Interviewer: The target is an EexN family lipoprotein from a Neisseriaceae bacterium, possibly just one domain of it: MKGKKMKKLSFLLVICMLTACSTKEKIYSMDEFRKDEALIKKVLKECSEMSFNDQLNSTNCARADEAQSEIDLQIITGKRRK

The starting binder is an antibody Fv: VH: QVQLVQSGAEVKKPGSSVKVSCKASGGSINSLKISWVRQAPGQGLEWMGWIIPLVGRLNYAQKFQGRVIITADESSNTAYMELNSLKSEDTAVYYCAKGDFYDSDDDYPAGDDGQVIWGQGTMVTVSS VL: DIVLTQTPLSLPVSLGDQASISCRSSQSVLHSDGYTYVHWYLQKPGQSPKLLIYKTSERYSGVPDRFSGSGSGTDFTLKISRVEAEDLGVYFCSQVGFGRRTTFGAGTKLELK

Co-folded model of the target and the binder:
């Protein structure tokens, strides 16, 4: 009885691992971040859940941080309301 | 022009805490990026963290995460750096510094022009 | 953290010499906006650091034109075309990266022979 379910579970595990290995999260452009502050917030939250090394090596984390920094600068210099 | 004046030298025992103040004049602390940088005797510069009070954002160096608390008080126009669980290797001069954001027409990126105004430094000595 | 390696650590000169200080980063410090946020500071004895060069090559207000900065990617250079006595001290490079996190090089002491 366990052999049939373990074969299916092992096969699904292998497919899931291969699918996960071949599927990458979308890499957003700076323009996509600049146009969507909700996206900035979402990505920065995901980044805060990563290790520091993973954050450093994440293109999305770097871009979301830059987009947030642009907003901060606009507020500080009076080009944008808080 | 903004000026930064820091609190006086401190002598601390291991295991205690220190809170260094950085009072701004010539402008509101709220609109500044205030960074904290330390320098052990005869050694290089070590960034500890920054705060931007107006937007409520801060960041700490990984080395100091969990030991450092950076705050700002708009009513006293003063930023603070508190370092907990002091060790002898925390003996250093502690600086606050203000960044500059006024690079005209440069909307991209956030415009980090380095630390343009520095406090005079605060010596913190940790000894038994 | 991004490591900045400065060379040399000590640079003995005669007044009037040309001086060159290197700063290399452990990885690219190029931002998506096309800038490198590498800054150079001079610290004279008993003083706070002073900004000389920001964003790789921009001289800060009041800095003499004998100071120049250059570089890209991982390799950055500060040059002094003709060293004067007021230029003696310790030079630090810095980089500003993700989260506006800053790292400094270990410093280069510019001193008389």
């Amino acid at each position: 009885m366990k052999g049939k379910k373990m074969k299916k579970l092992s096969f699904l595990l292998v497919i899931c691992m291969l699918t996960a290995c071949s599927t990458k999260e979308k890499i957003y452009s700076m323009d996509e971040f600049r146009k969507d502050e909700a996206l900035i917030k979402k990505v920065l939250k995901e980044c805060s859940e990563m290790s520091f090394n993973d954050q450093l090596n994440s293109t999305n984390c770097a871009r979301a941080d830059e987009a947030q920094s642009e907003i901060d600068l606009q507020i500080i210099t009076g080009k944008r309301r808080k | 022009q903004v000026q930064l004046v820091q609190s006086g030298a401190e002598v601390k025992k291991p295991g205690s805490s220190v809170k260094v103040s950085c009072k701004a004049s010539g402008g509101s602390i709220n609109s500044l990026k205030i960074s904290w940088v330390r320098q052990a005797p005869g050694q290089g510069l070590e960034w500890m963290g920054w705060i931007i009070p107006l937007v409520g954002r801060l960041n700490y160096a990984q080395k100091f995460q969990g030991r450092v608390i950076i705050t700002a008080d708009e009513s006293s126009n003063t930023a603070y750096m508190e370092l907990n669980s002091l060790k002898s290797e925390d003996t250093a001069v502690y600086y606050c510094a203000k960044g500059d954001f006024y690079d005209s027409d440069d909307d991209y990126p956030a415009g980090d022009d380095g630390q343009v105004i520095w406090g005079q430094g605060t010596m913190v000595t940790v000894s038994s | 953290d991004i490591v900045l390696t400065q060379t040399p650590l000590s640079l003995p000169v005669s007044l009037g010499d040309q001086a060159s200080i290197s700063c290399r980063s452990s990885q690219s410090v190029l931002h998506s906006d096309g800038y490198t946020y590498v800054h150079w500071y001079l610290q004279k004895p008993g003083q706070s650091p002073k900004l000389l060069i920001y964003k790789t090559s921009e001289r800060y207000s009041g800095v003499p034109d004998r100071f120049s900065g250059s570089g890209s990617g991982t390799d950055f250079t500060l040059k002094i075309s003709r060293v004067e006595a007021e230029d003696l001290g310790v030079y630090f490079c810095s980089q500003v990266g993700f989260g506006r996190r800053t790292t400094f090089g270990a410093g280069t002491k510019l001193e008389l022979k």

Where does it sit?

Designer: On a mostly helical site, running from F52 and C61 past the acidic D65, E66 and D72 to hydrophobic I75 and I76 and the loop residues K79 and K82. Binder residues carry HC for heavy chain or LC for light chain, numbered sequentially along each; unlabelled residues are the target's. Every structure and outcome here is a prediction, with no measured affinity behind it.

Interviewer: In CDR-H2, HC L54 rests on I75, its backbone hydrogen-bonding to K82, while HC V55 contacts D72 and I75. Tell me if HC L54->A/V55->T compromises binding.

Designer: It doesn't; predicted binding strengthens, making this the running best. HC A54 only grazes I75, HC T55 stays against it, and HC I52 reaches D72. LC R100 trades packing against S69 for a salt bridge to E66. Less bulk may let the binder settle differently, though neither replacement can be credited alone.

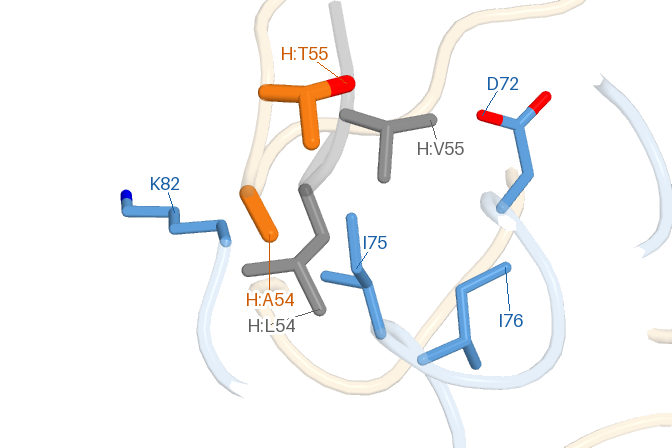
HC L54->A/V55->T beside D72, I75, I76 and K82, with old side chains gray, new ones orange and target residues blue. These views use one predicted model apiece and draw its polar contacts as dashes; only those that persist from model to model count as bonds in the text.

Interviewer: HC S104 skims E66 and E70, and LC D33 lies near the like-charged E66. True or false: HC S104->Y/LC D33->G would cost some binding.

Designer: False; predicted binding is about the same, so the running best stays. HC Y104 finds no lasting contact, LC G33 just brushes E66, and LC S32 meets R63. Any relief from repulsion may be offset by LC R100 losing its salt bridge to E66.

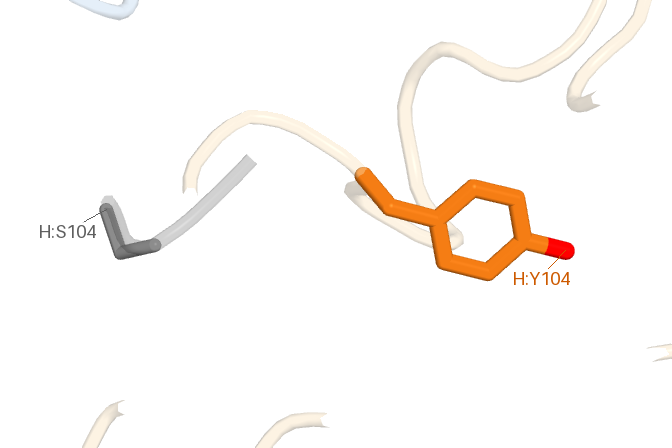
HC S104->Y, with the old binder laid onto the new pose and no target residue near enough to draw.

Interviewer: HC K33 lightly touches I76, and HC Y108 now has no steady partner. How does HC K33->V/Y108->F look for binding?

Designer: Poor; predicted binding deteriorates, and the pair is dropped. The variant cannot be placed reliably on the target, and such faint earlier contacts don't explain the loss.

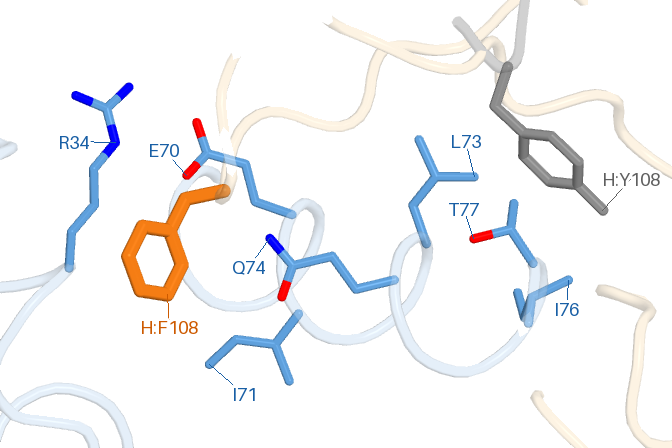
HC Y108->F laid onto the earlier pose, near R34, E70 and L73.

Interviewer: In CDR-L3, LC F98 lies against Q55, C61 and D65. LC R100 forms salt bridges with D65 and E66 and a hydrogen bond with S69. Tighter or looser after LC F98->N/R100->S?

Designer: Much looser, by prediction, so neither is kept. No dependable pose emerges. Small polar side chains probably replace neither the ring's broad surface nor the positive charge facing that acidic patch.

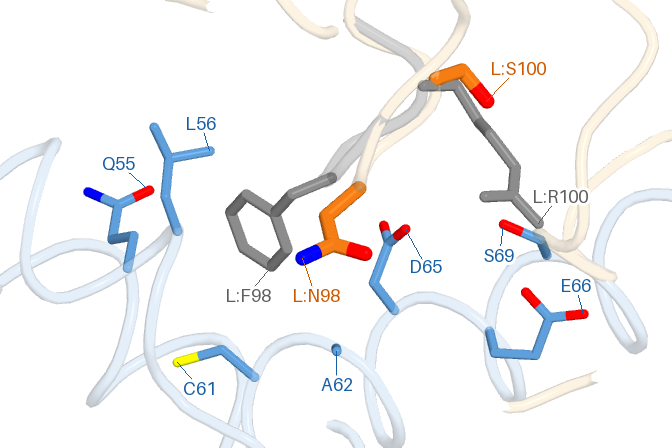
LC F98->N/R100->S laid onto the earlier pose, near Q55, C61, D65, E66 and S69.

Interviewer: Tell me if HC Y108->F/LC F98->I compromises binding, given that the tyrosine has no firm contact and the phenylalanine covers Q55, C61 and D65.

Designer: Yes, severely in the prediction, and the running best stands. The pose is uncertain. Isoleucine is hydrophobic but branched, so it may fit poorly where a flat ring lay, although HC Y108->F could share the blame.

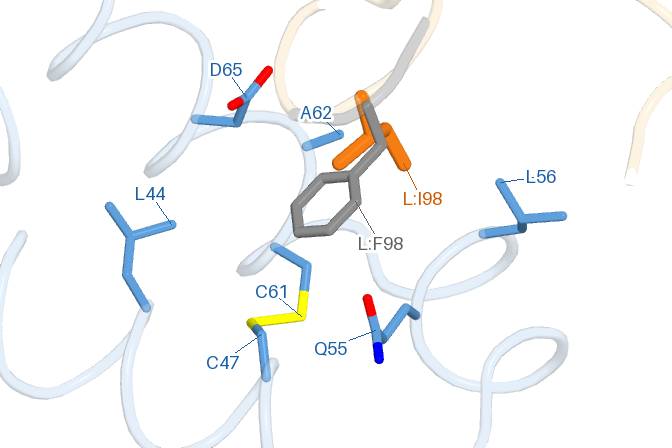
LC F98->I laid onto the earlier pose, near Q55, C61 and D65.

Interviewer: HC R57 lies along Q68 and D72, forming a salt bridge with the latter; HC Y108 remains unengaged. True or false: HC R57->M/Y108->W would cost some binding.

Designer: True, much of the predicted binding is lost, and both are discarded. There is no trustworthy placement. Methionine is long and flexible but cannot pair with D72's charge, a plausible cause, and tryptophan's bulk may contribute.

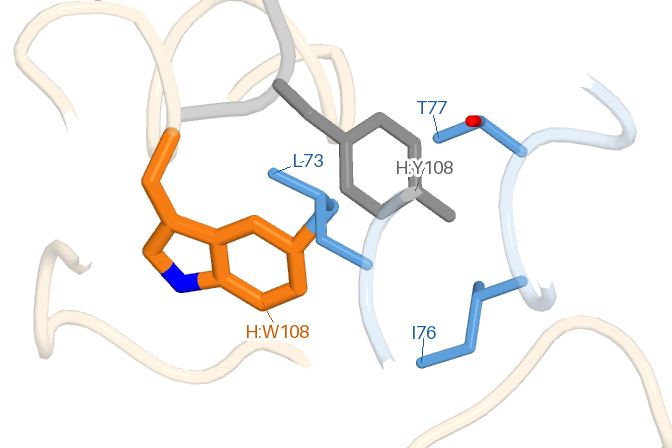
HC Y108->W near L73, I76 and T77.

Interviewer: HC I52 nestles against D72 and I76, while LC R100 engages D65, E66 and S69. How does HC I52->M/LC R100->N look?

Designer: Very poor; computed binding falls sharply, so we keep the running best. The binder's position is unresolved. Like serine earlier, asparagine removes the charge at LC 100, and methionine may fit I76 less snugly.

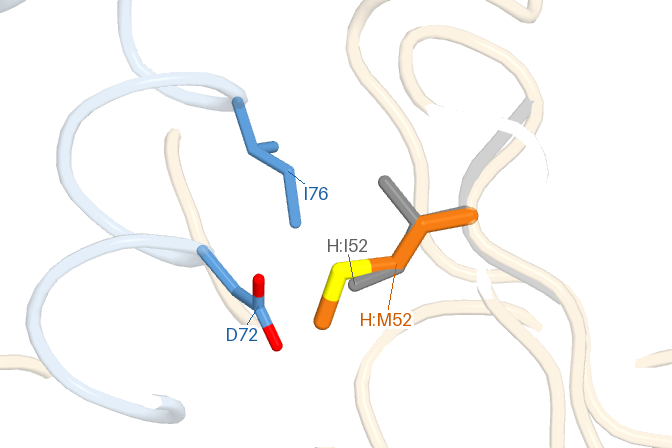
HC I52->M laid onto the earlier pose, beside D72 and I76.

Interviewer: HC S31, in CDR-H1, grazes I76, and HC Y108 holds nothing consistently. Tighter or looser after HC S31->R/Y108->H?

Designer: Tighter, as predicted, and this becomes the running best. HC R31 hydrogen-bonds to the backbone of I75, while HC H108 settles against R34 and E70. Arginine's reach and histidine's compact polar ring may both suit these edges of the site, but their effects aren't separated.

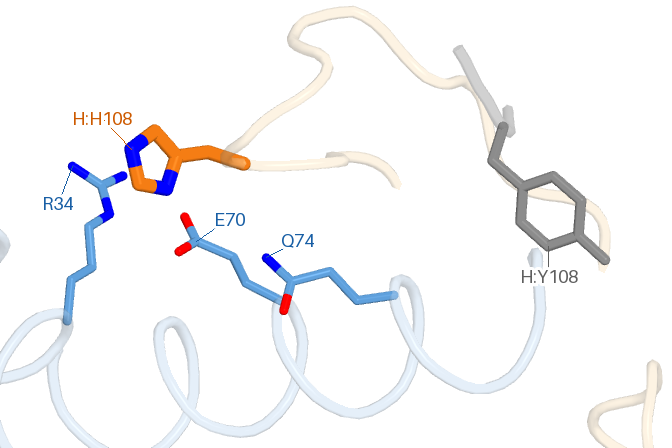
HC Y108->H near R34, E70 and Q74, with the old binder laid onto the new pose.

Interviewer: HC A54 now makes the backbone hydrogen bond to K82, and HC R57 still holds Q68 and D72. Tell me if HC A54->N/R57->W compromises binding.

Designer: Yes, predicted binding suffers badly, and neither goes forward. No convincing pose appears. Tryptophan offers surface but no charge for D72, and asparagine might disturb the loop beside K82.

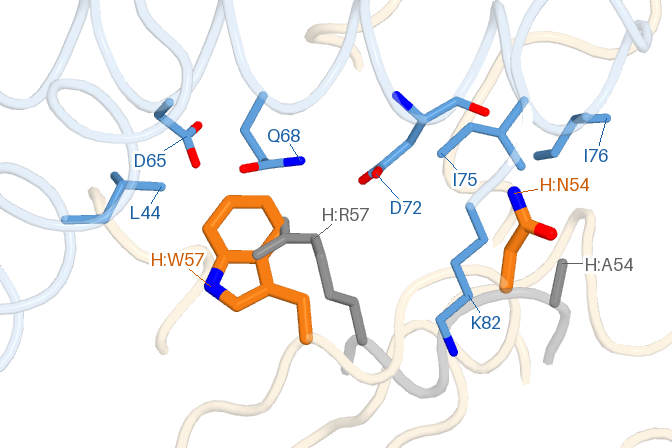
HC A54->N/R57->W near Q68, D72, I75 and K82.

Interviewer: HC I52 contacts D72 and I76, whereas HC D106 only brushes K79. True or false: HC I52->R/D106->Q would cost some binding.

Designer: True, the predicted loss is large, and the pair is set aside. The complex has no clear arrangement. Arginine could in principle pair with D72, but it probably crowds a long, charged group against hydrophobic I76. The glutamine's share is unknown.

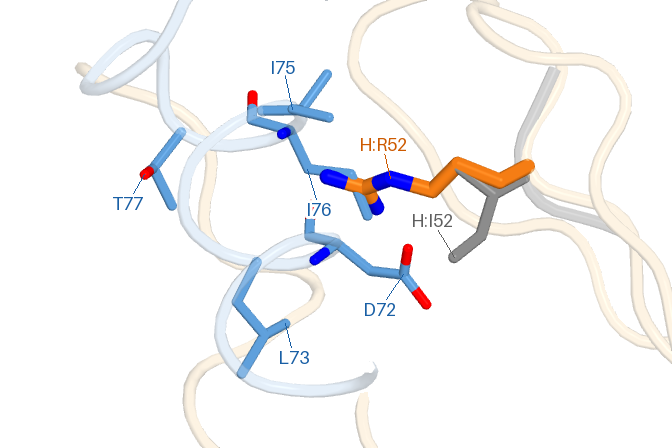
HC I52->R laid onto the earlier pose, near D72, L73 and I76.

Interviewer: HC R57 has Q68 and its salt bridge to D72; HC D103 has no regular partner. How does HC R57->Y/D103->Y look?

Designer: Poor; modelled binding deteriorates greatly, leaving the running best in place. Again the pose is unreliable. Methionine, tryptophan and tyrosine at HC 57 all accompany large losses, which points to the salt bridge, though each comes with another replacement.

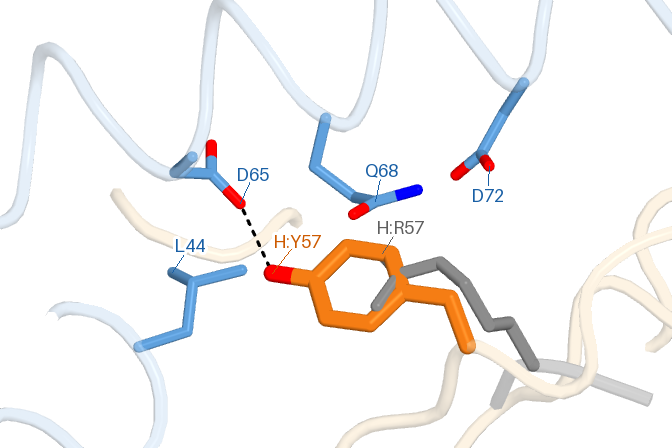
HC R57->Y near D65, Q68 and D72.

Interviewer: LC Y37 makes glancing contact with E66, and LC R101 leans on F52. Tighter or looser after LC Y37->F/R101->D?

Designer: Far looser in the prediction, so both are dropped. The binder finds no definite position. Arginine can lie along an aromatic ring, whereas aspartate is short and brings negative charge toward an already acidic site. Losing the tyrosine hydroxyl could matter too.

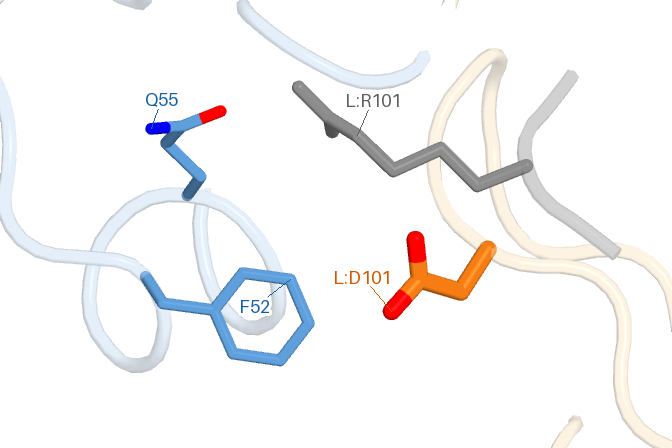
LC R101->D near F52 and Q55.

Interviewer: HC N30 skims I76, and LC F98 sits on Q55, C61 and D65. Tell me if HC N30->F/LC F98->V compromises binding.

Designer: Yes, predicted binding weakens, and the running best is unchanged. HC F30 gains no stable contact. LC V98 touches C61 and A62 but loses Q55 and D65, suggesting that valine is too short to span this surface.

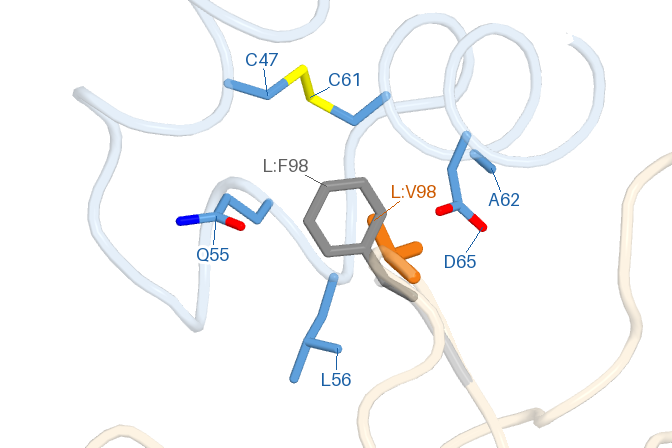
LC F98->V near Q55, C61, A62 and D65.

Interviewer: LC T56, in CDR-L2, has no steady contact, while LC F98 has Q55, C61 and D65. True or false: LC T56->V/F98->Y would cost some binding.

Designer: False; it gains predicted binding and becomes the running best. LC Y98 keeps those contacts, adds F52, L56 and A62, and hydrogen-bonds to Q55. LC V56 remains unengaged. A ring with a polar tip seems to suit this mixed surface, though the tyrosine isn't tried alone.

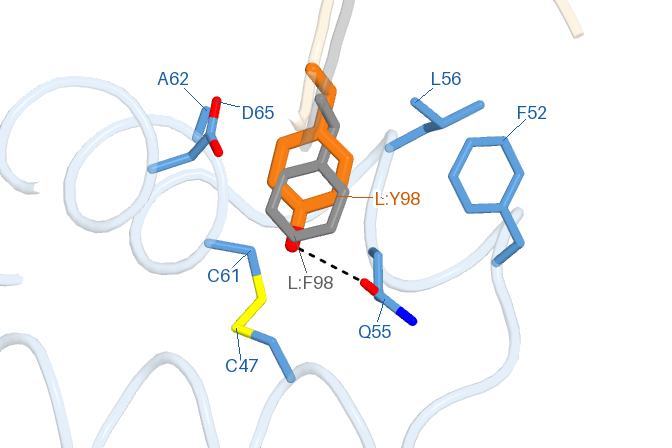
LC F98->Y among F52, Q55, L56, C61, A62 and D65.

Interviewer: HC T55 rests against I75, and HC H108 has no steady contact in this running best. How does HC T55->Q/H108->S look?

Designer: Very poor; predicted binding drops steeply, and neither is kept. No credible pose results. Glutamine may be too long and polar to sit on I75 as valine and threonine do; the contacts don't reveal serine's part.

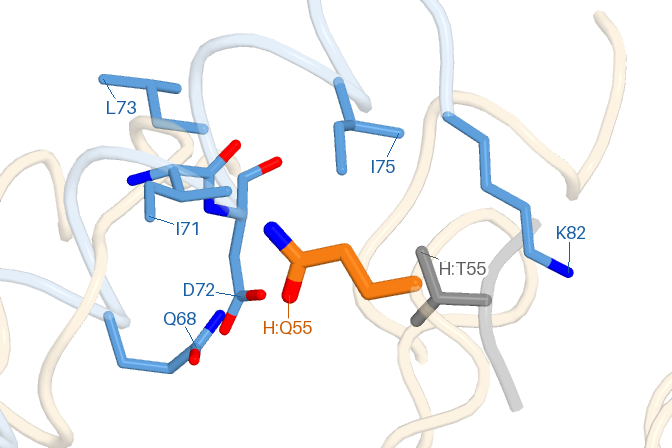
HC T55->Q laid onto the earlier pose, near D72, I75 and K82.

Interviewer: Which design comes out best overall?

Designer: The one carrying HC S31->R/L54->A/V55->T/Y108->H and LC T56->V/F98->Y. Its predicted binding is far better than the start's, with a moderately confident interface. Its sequence is: VH: QVQLVQSGAEVKKPGSSVKVSCKASGGSINRLKISWVRQAPGQGLEWMGWIIPATGRLNYAQKFQGRVIITADESSNTAYMELNSLKSEDTAVYYCAKGDFYDSDDDHPAGDDGQVIWGQGTMVTVSS VL: DIVLTQTPLSLPVSLGDQASISCRSSQSVLHSDGYTYVHWYLQKPGQSPKLLIYKVSERYSGVPDRFSGSGSGTDFTLKISRVEAEDLGVYFCSQVGYGRRTTFGAGTKLELK

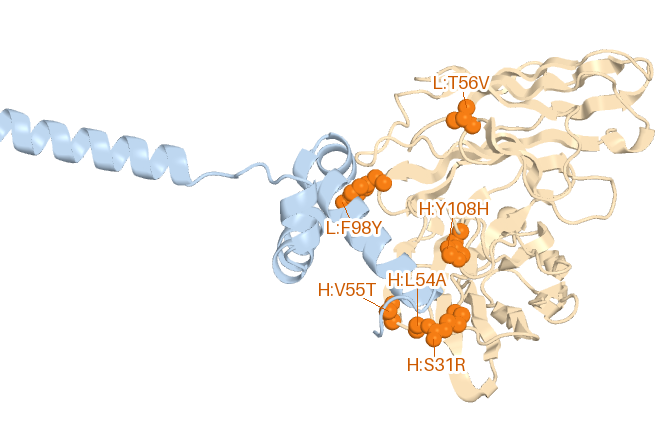
The whole final complex, with the target pale blue, the binder pale orange and side chains that differ from the start as orange spheres.

Interviewer: What does this target want from a binder?

Designer: The predictions favor an aromatic ring at LC 98, preferably tyrosine, covering F52, Q55, L56, C61, A62 and D65. They favor arginines at HC 57 and LC 100 to pair with D72 and E66, and at LC 101 to lie against F52. Around I75 and I76 they prefer compact side chains: isoleucine at HC 52, alanine at HC 54 and threonine at HC 55. HC R31 and HC H108 arrive together with a gain, but their contacts don't persist in the best design.

Since the replacements come in pairs, each preference is an inference. With that caveat, the predictions argue against removing those interface arginines, swapping the LC 98 ring for a small or branched side chain, or putting long side chains at HC 52 and HC 55.